# Substitutions in a nanobody against a Mycobacteroides chelonae protein

The target was the alkyl hydroperoxide reductase subunit C/thiol specific antioxidant domain-containing protein of Mycobacteroides chelonae, possibly just one domain of it.

Target sequence: MAEPSVPWQLDFTARTLDGTPLAGASLYGKPAVLWFWAPQQPEAGQQAALLQAAAARNSDIAFVGIARTRPRPVTEFDGQHQMAFTQIVDPDAAIAMRFGITTRPAYVFITAHGQVTTAKKPLSQHDLRTHLERLAND

Starting nanobody (VHH): EVQLVESGGGLVQPGGSLRLSCAASGGTISTSIVGWFRQAPGKEREFVAAIRVPDGETAYADSVKGRFTISADNSKNTAYLQMNSLKPEDTAVYYCAKLKTDTSWDWGQGTLVTVSS

The two are predicted to dock like this:
């Protein structure tokens, strides 16, 4: 019985907001943080700022925002919030369902070896740092 | 190419029940995720329920938890949505969908559910 080299949850292709292809499989092999969000959520700006700061401090961790909307609202949000980490859109929740995510905001933390942890709430700076430390040490 | 055909929609009184079926052909559902979405007139399509067919794990929108049950029968290559305790706000066209390997779904044509006195 052979296991796939990439978990099925990452077996997808999407486009980032700037039009660059992103293979979900490219996230496998190093720690990753997936942020499931929507621009109309009141906490979105604060969470985006926390993640921007975290991405700047953790170059060995991949950060990907996955927005439950069409691209234009995310592009408009990005113009206001200057998110330097990768953003893709998931308007029909196809990526979210791979991880059992039905509500936003939610975070999925994936170790380099594919182990998944989920948080289905906005995160404080302390809680985010704790998750990132666990990802970095794994 | 997977084709999905929904059936079982109709008119029902509030508090009633319906069972929707989604028959797949041209491909199997046994290795995939199957979901139900719905769209009321003038509104965006919204997620209702999904099942990971290989392991049976399910997910539901908060608005339907406890009332709707998704299931799959691999021998018939068919997914089902049991809808109990129906409410007028459940009125919509219900679409079956099967997840592709990319970020998209294969969609059925839809079946209308009307919940009205």
């Amino acid at each position: 019985m052979a296991e796939p080299s990439v978990p099925w949850q990452l077996d997808f292709t999407a486009r980032t907001l700037d039009g660059t292809p992103l293979a979900g499989a490219s996230l496998y092999g190093k720690p990753a943080v997936l942020w499931f969000w929507a621009p109309q959520q009141p906490e979105a700006g604060q969470q985006a700022a926390l993640l921007q700061a975290a991405a700047a401090r953790n170059s060995d961790i991949a950060f990907v925002g996955i927005a439950r909307t069409r691209p234009r609202p995310v592009t408009e949000f990005d113009g206001q919030h200057q998110m330097a980490f990768t953003q893709i859109v998931d308007p029909d929740a196809a990526i979210a369902m791979r991880f059992g995510i039905t509500t936003r905001p939610a975070y999925v933390f994936i170790t380099a070896h594919g182990q998944v942890t989920t948080a289905k709430k906005p995160l404080s700076q302390h809680d985010l740092r704790t998750h990132l430390e666990r990802l970095a040490n794994d | 190419e997977v084709q999905l055909v929904e059936s079982g929609g109709g008119l029902v009184q509030p508090g009633g029940s319906l069972r929707l079926s989604c028959a797949a052909s041209g491909g199997t559902i046994s290795t995939s995720i199957v979901g139900w979405f719905r769209q009321a007139p003038g509104k965006e399509r919204e997620f209702v329920a999904a099942i990971r067919v290989p392991d049976g794990e399910t997910a539901y929108a908060d608005s339907v938890k406890g009332r709707f049950t998704i299931s799959a029968d691999n021998s018939k290559n068919t997914a089902y949505l049991q809808m109990n305790s129906l409410k007028p706000e459940d009125t919509a066209v219900y679409y079956c969908a099967k997840l592709k390997t990319d970020t998209s779904w294969d969609w059925g044509q839809g079946t209308l559910v009307t919940v009205s006195s």

Every structure and outcome here was predicted by a model, and none was measured. Numbering is sequential along each chain, with no antibody scheme applied.

The site centred on the target's helical residues A94, I95, M97 and R98, together with W8, the strand residue A14 and the loop residues D92 and T102. Initially, the binder's I33 (CDR1) and R52 (CDR2) lay against target W8, while its framework residue F47 touched M97 and T102. CDR3 covered the helix and made backbone hydrogen bonds to target R98. Each trial altered the best binder so far, called the template.

## Trial 1: P54->S, A59->I, W105->L

When P54->S, A59->I and W105->L were introduced, predicted binding improved greatly. In CDR2, position 54 had no steady contact either way. A59 had only grazed target M97 and T102, whereas the larger I59 reached W8, R98 and F99, plausibly burying more nonpolar surface. In CDR3, L105 kept tryptophan's contacts with target D92 and A94 but lost M97. No single substitution could be credited, and all three entered the template.

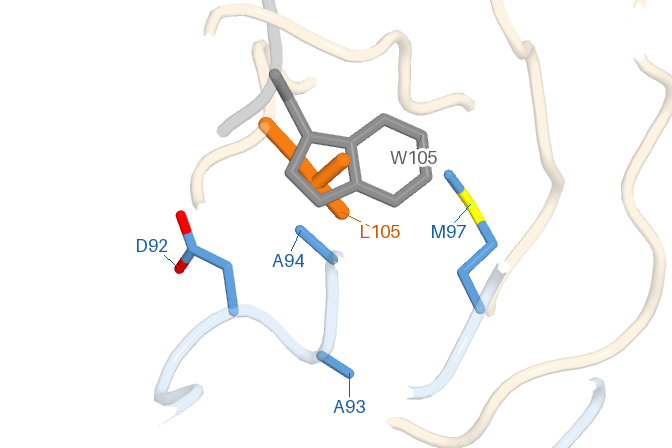
W105->L beside target D92, A93, A94 and M97, with the old side chain gray, the new one orange and target residues blue. Each close-up shows one of several predicted models, with close polar atoms joined by dashes; the text follows the consensus of the predictions, so the two can differ.

## Trial 2: I33->F

The I33->F variant was a weaker predicted binder than the template. Isoleucine had rested on target W8 and M97, while phenylalanine met D92, A94 and M97 in a different pose. The ring may have been too bulky for the original arrangement.

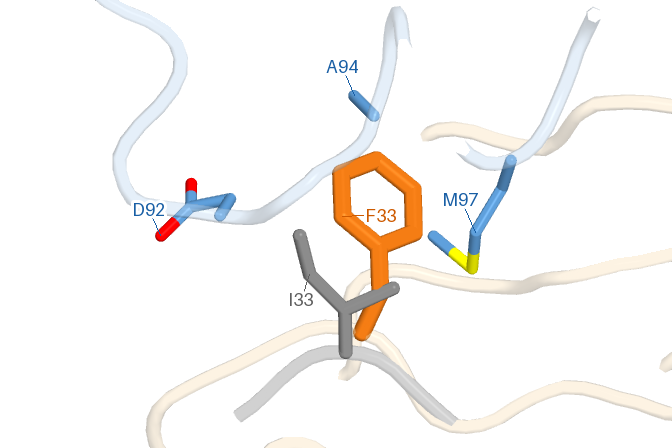
I33->F near target D92, A94 and M97, with the old binder laid onto the new pose.

## Trial 3: L99->F

L99->F, placed in the template, shifted predicted binding very unfavorably. This CDR3 leucine had lain against target M97 and R98, and the variant could not be positioned reliably. A rigid ring probably fitted that surface less well.

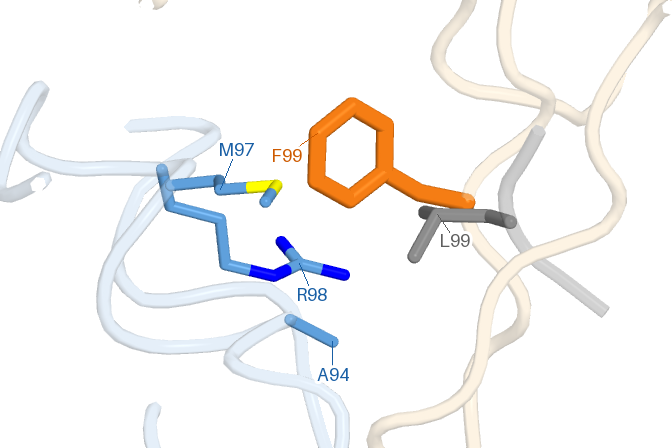
L99->F with target A94, M97 and R98.

## Trial 4: I33->N

With I33->N introduced, modelled binding weakened sharply. Isoleucine had covered target W8 and M97, but asparagine yielded no dependable complex. A polar amide was presumably a poor partner for those hydrophobic side chains.

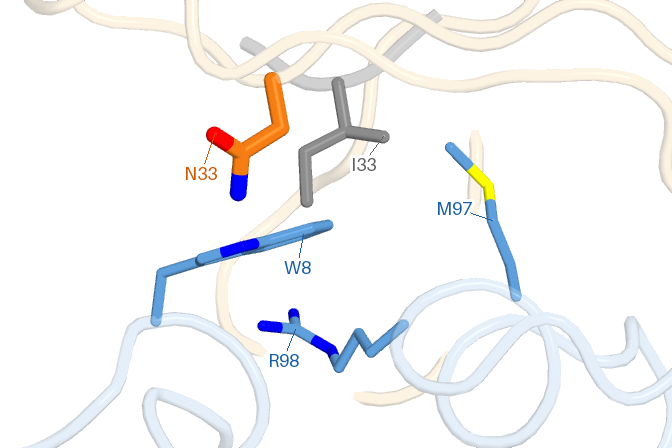
I33->N with target W8, M97 and R98.

## Trial 5: R52->G

The R52->G variant was computed to be a far weaker binder. Arginine had leaned on target W8, and with glycine the binder's placement became uncertain. Arginine can lie flat on a tryptophan ring, so losing that cover was a likely cost.

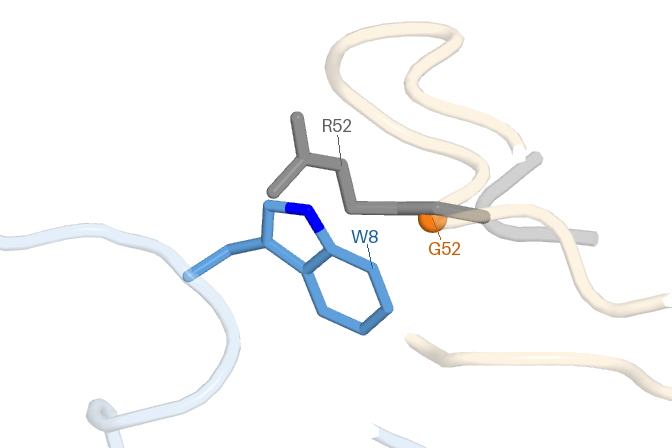
R52->G beside target W8.

## Trial 6: D55->G

D55->G shifted predicted binding very favorably. Neither residue at this CDR2 position touched the target steadily, so contacts did not explain the result. Glycine may have eased a turn in the loop, or removing the negative charge may have helped. G55 joined the template.

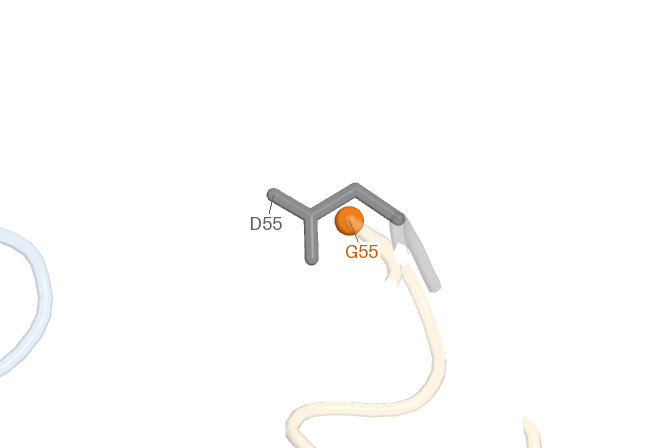
D55->G, with no target residue close enough to be drawn.

## Trial 7: T103->S

When T103->S was introduced, expected binding weakened greatly. The CDR3 threonine had nestled against target A14 and I95. Serine instead hydrogen-bonded to the backbone of target T13, and the binder's F37, E57 and I59 each lost a contact. Threonine's methyl group apparently mattered more than the new hydrogen bond.

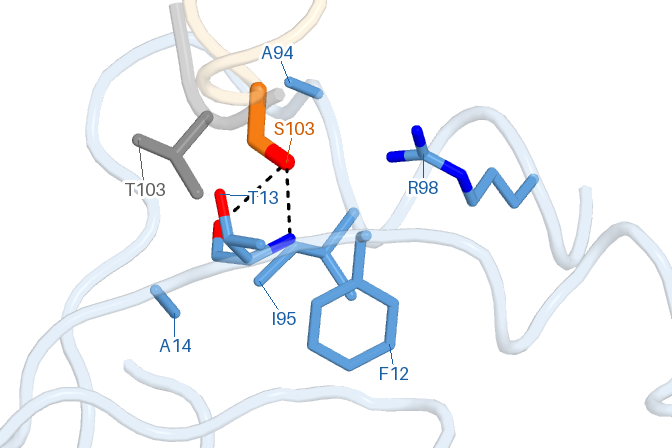
T103->S among target F12, T13, A14, I95 and R98.

## Trial 8: E57->L, I59->Y, D102->R

The variant with E57->L, I59->Y and D102->R was a much weaker predicted binder, without a reliable pose. In the template, E57 (CDR2) touched target W8, and I59 touched F99 and G100. D102 (CDR3) met target F12, hydrogen-bonded to the T13 backbone and formed a salt bridge with R98. Reversing that charge could have caused repulsion, although it was not tested alone.

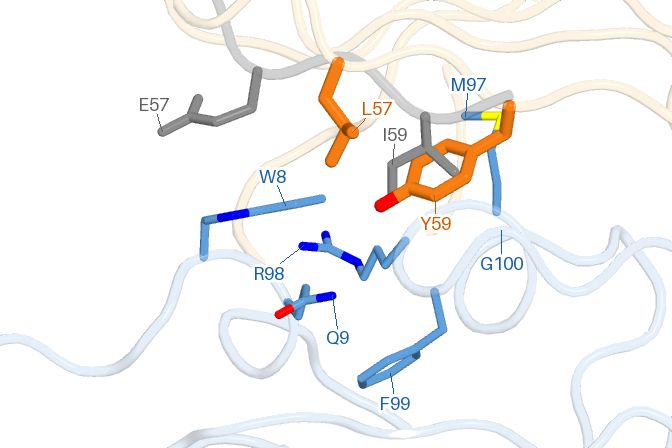
I59->Y and E57->L near target W8, R98, F99 and G100.

## Trial 9: G35->A, I59->M, L99->I

Together, G35->A, I59->M and L99->I shifted modelled binding very unfavorably. In CDR1, A35 pressed on target M97, which glycine had only brushed. M59 traded target F99 for W8, and I99 traded R98 for A94. The binder's framework also lost contacts with target A93, R68 and K120, suggesting that these modest changes had unsettled the wider fit.

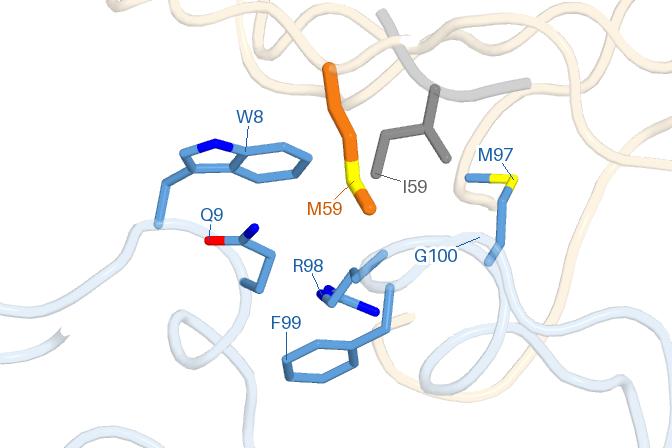
I59->M near target W8, F99 and G100.

## Trial 10: E57->Y, I59->L, L105->M

With E57->Y, I59->L and L105->M introduced, predicted binding fell steeply. Y57 and M105 retained their predecessors' partners, but L59 left target F99 and G100 for W8 and R98. The binder's L99 lost target R98, and its F37 lost A93. Staying hydrophobic at 59 and 105 did not protect this combination, though the responsible substitution remained unclear.

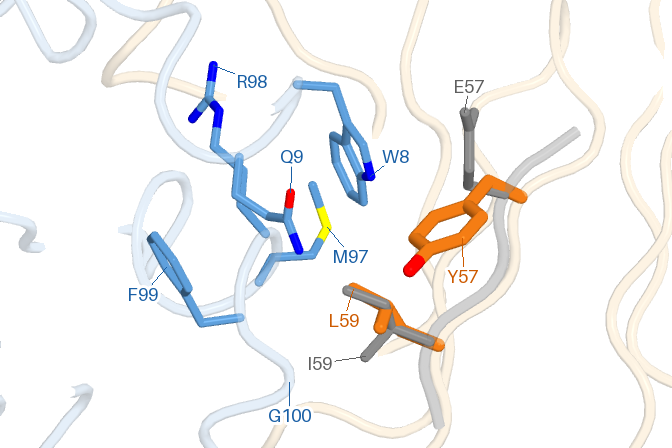
I59->L and E57->Y near target W8, R98, F99 and G100.

## Trial 11: E57->Q, I59->A, L105->F

The variant with E57->Q, I59->A and L105->F was expected to bind far more weakly than the template. Q57 still met target W8, while the short A59 gave up F99 and G100 for W8. F105 kept leucine's packing but lost the backbone hydrogen bond to target D92. A new salt bridge from binder R52 to target D11 apparently failed to compensate.

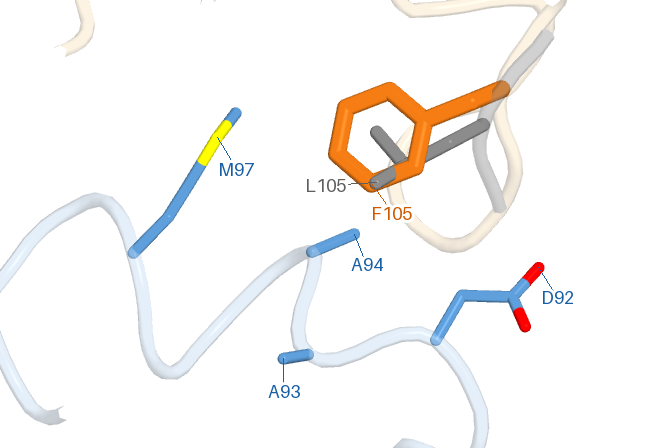
L105->F beside target D92, A93, A94 and M97.

## Trial 12: L105->V

L105->V, placed in the template, shifted computed binding very unfavorably. Valine kept target D92 and A94 but no longer reached M97, and the binder's I33 and L99 both lost target R98. Leucine had also missed M97 in trial 1, so valine's shorter, differently branched shape may have mattered more than that one contact.

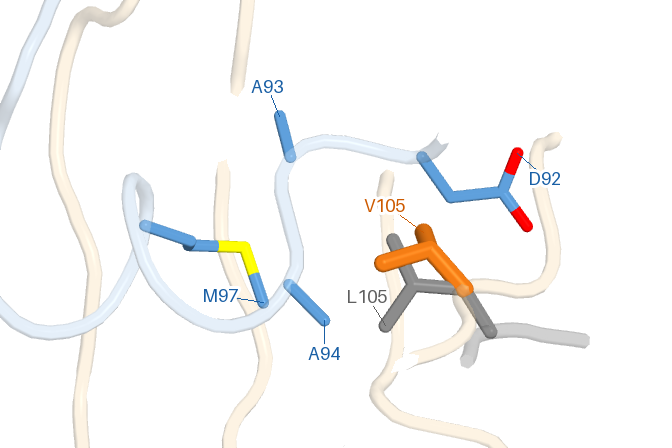
L105->V beside target D92, A93, A94 and M97.

## Trial 13: A50->D, R52->K, L99->I

When A50->D, R52->K and L99->I were introduced, predicted binding weakened greatly. In CDR2, D50 still touched target M97, setting a charge against a nonpolar side chain, and K52 stayed on W8. I99 left target M97 and R98 for A94, while binder L105 lost its hydrogen bond to D92. Any of the three could have contributed.

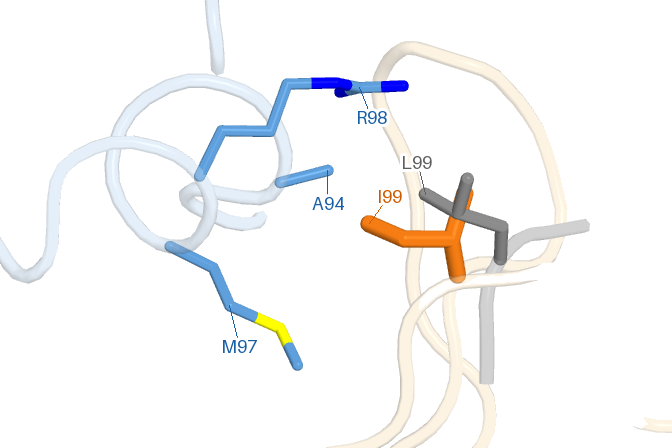
L99->I with target A94, M97 and R98.

## Trial 14: I33->L, T103->A, L105->R

The variant with I33->L, T103->A and L105->R was modelled as a far weaker binder, and its pose was unresolved. The original residues had covered target W8, M97 and R98 (position 33), A14 and I95 (103), and D92, A94 and M97 (105). Reshaping, shrinking and charging these positions at once probably disrupted too much hydrophobic packing.

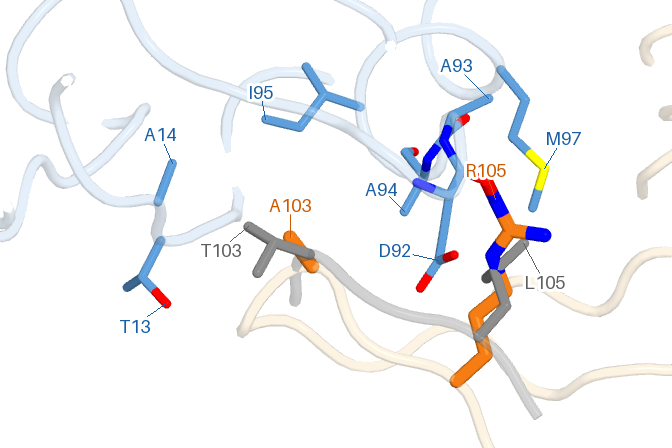
L105->R and T103->A near target A14, D92, A94, I95 and M97.

## Trial 15: L99->F, T103->I, S104->R

Combined, L99->F, T103->I and S104->R shifted expected binding very unfavorably. F99 exchanged target R98 for A94, while I103 added F12 and A94 to threonine's partners. Serine 104 had skimmed target D92 and A94, but arginine there found no steady partner. Binder F37 lost target A93 and M97, and F47 lost G100, so CDR3's extra bulk may have displaced the framework.

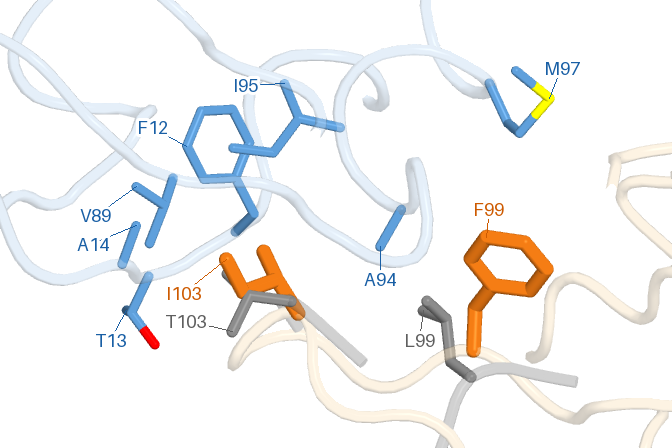
T103->I and L99->F near target F12, A14, A94, I95 and M97.

## Trial 16: R52->V

With R52->V introduced, predicted binding weakened. Valine still touched target W8, perhaps explaining why it fared better than glycine had on an earlier template. However, the binder's I33 and L99 lost target R98, and D102 lost its salt bridge there. A new pairing of binder E44 with target R104 seemingly did not offset this.

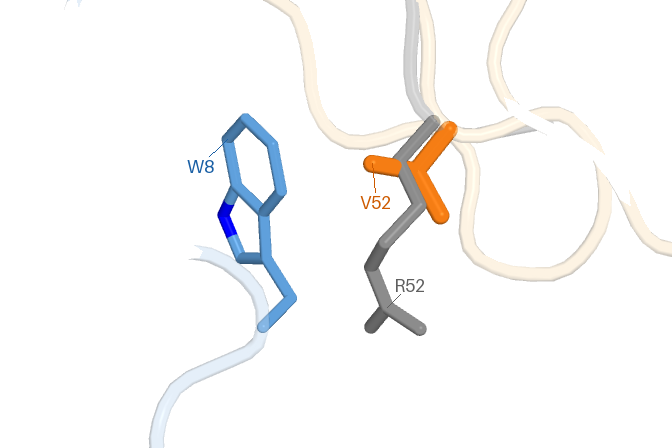
R52->V beside target W8.

## Trial 17: I33->S

The I33->S variant was a much weaker computed binder than the template. Isoleucine had spanned target W8, M97 and R98, whereas serine only grazed M97. Binder E44 again paired with target R104. Like the other single substitutions here, this suggested a need for isoleucine's size and nonpolar character.

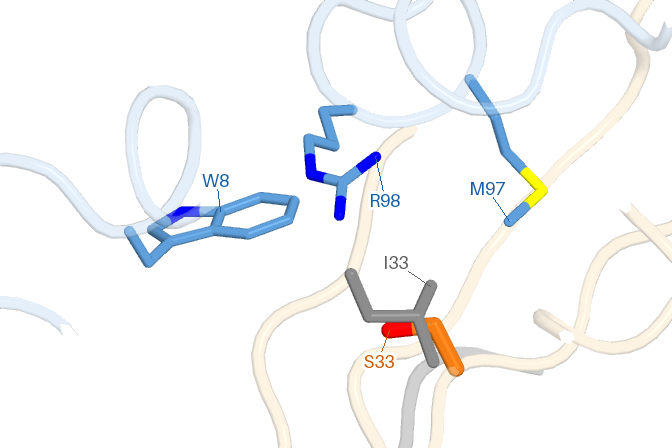
I33->S with target W8, M97 and R98.

## The resulting design

The best design came from trial 6 and carried P54->S, D55->G, A59->I and W105->L. Its interface was modelled confidently, and its predicted binding was far better than the starting nanobody's.

Final sequence: EVQLVESGGGLVQPGGSLRLSCAASGGTISTSIVGWFRQAPGKEREFVAAIRVSGGETIYADSVKGRFTISADNSKNTAYLQMNSLKPEDTAVYYCAKLKTDTSLDWGQGTLVTVSS

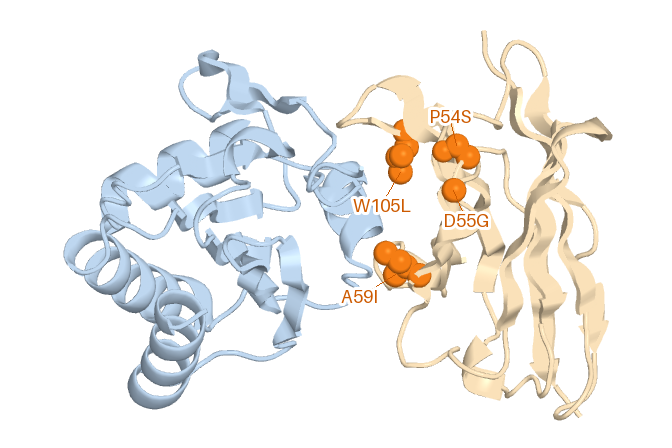
The final complex, with the target pale blue, the binder pale orange and side chains that differ from the start as orange spheres.

## What the target wanted from a binder

The predictions favored medium-sized aliphatic side chains around the target's helix: binder I33 against W8, M97 and R98, L99 against M97 and R98, and L105 against D92, A94 and M97. They also favored T103 against target A14 and I95, R52 over W8, and glycine at binder position 55, outside the contact surface.

Support for I59 beside target F99 and G100, and for the acidic D102 opposite R98, came only from combined substitutions. The framework's F37 and F47 added aromatic cover for target M97, and its D62 paired with K120.

The predictions argued against aromatic rings at binder positions 33 and 99, polar residues at 33, and shorter side chains at 52, 103 and 105. Even conservative substitutions were costly, and extra hydrogen bonds or salt bridges did not rescue variants whose central packing had shifted.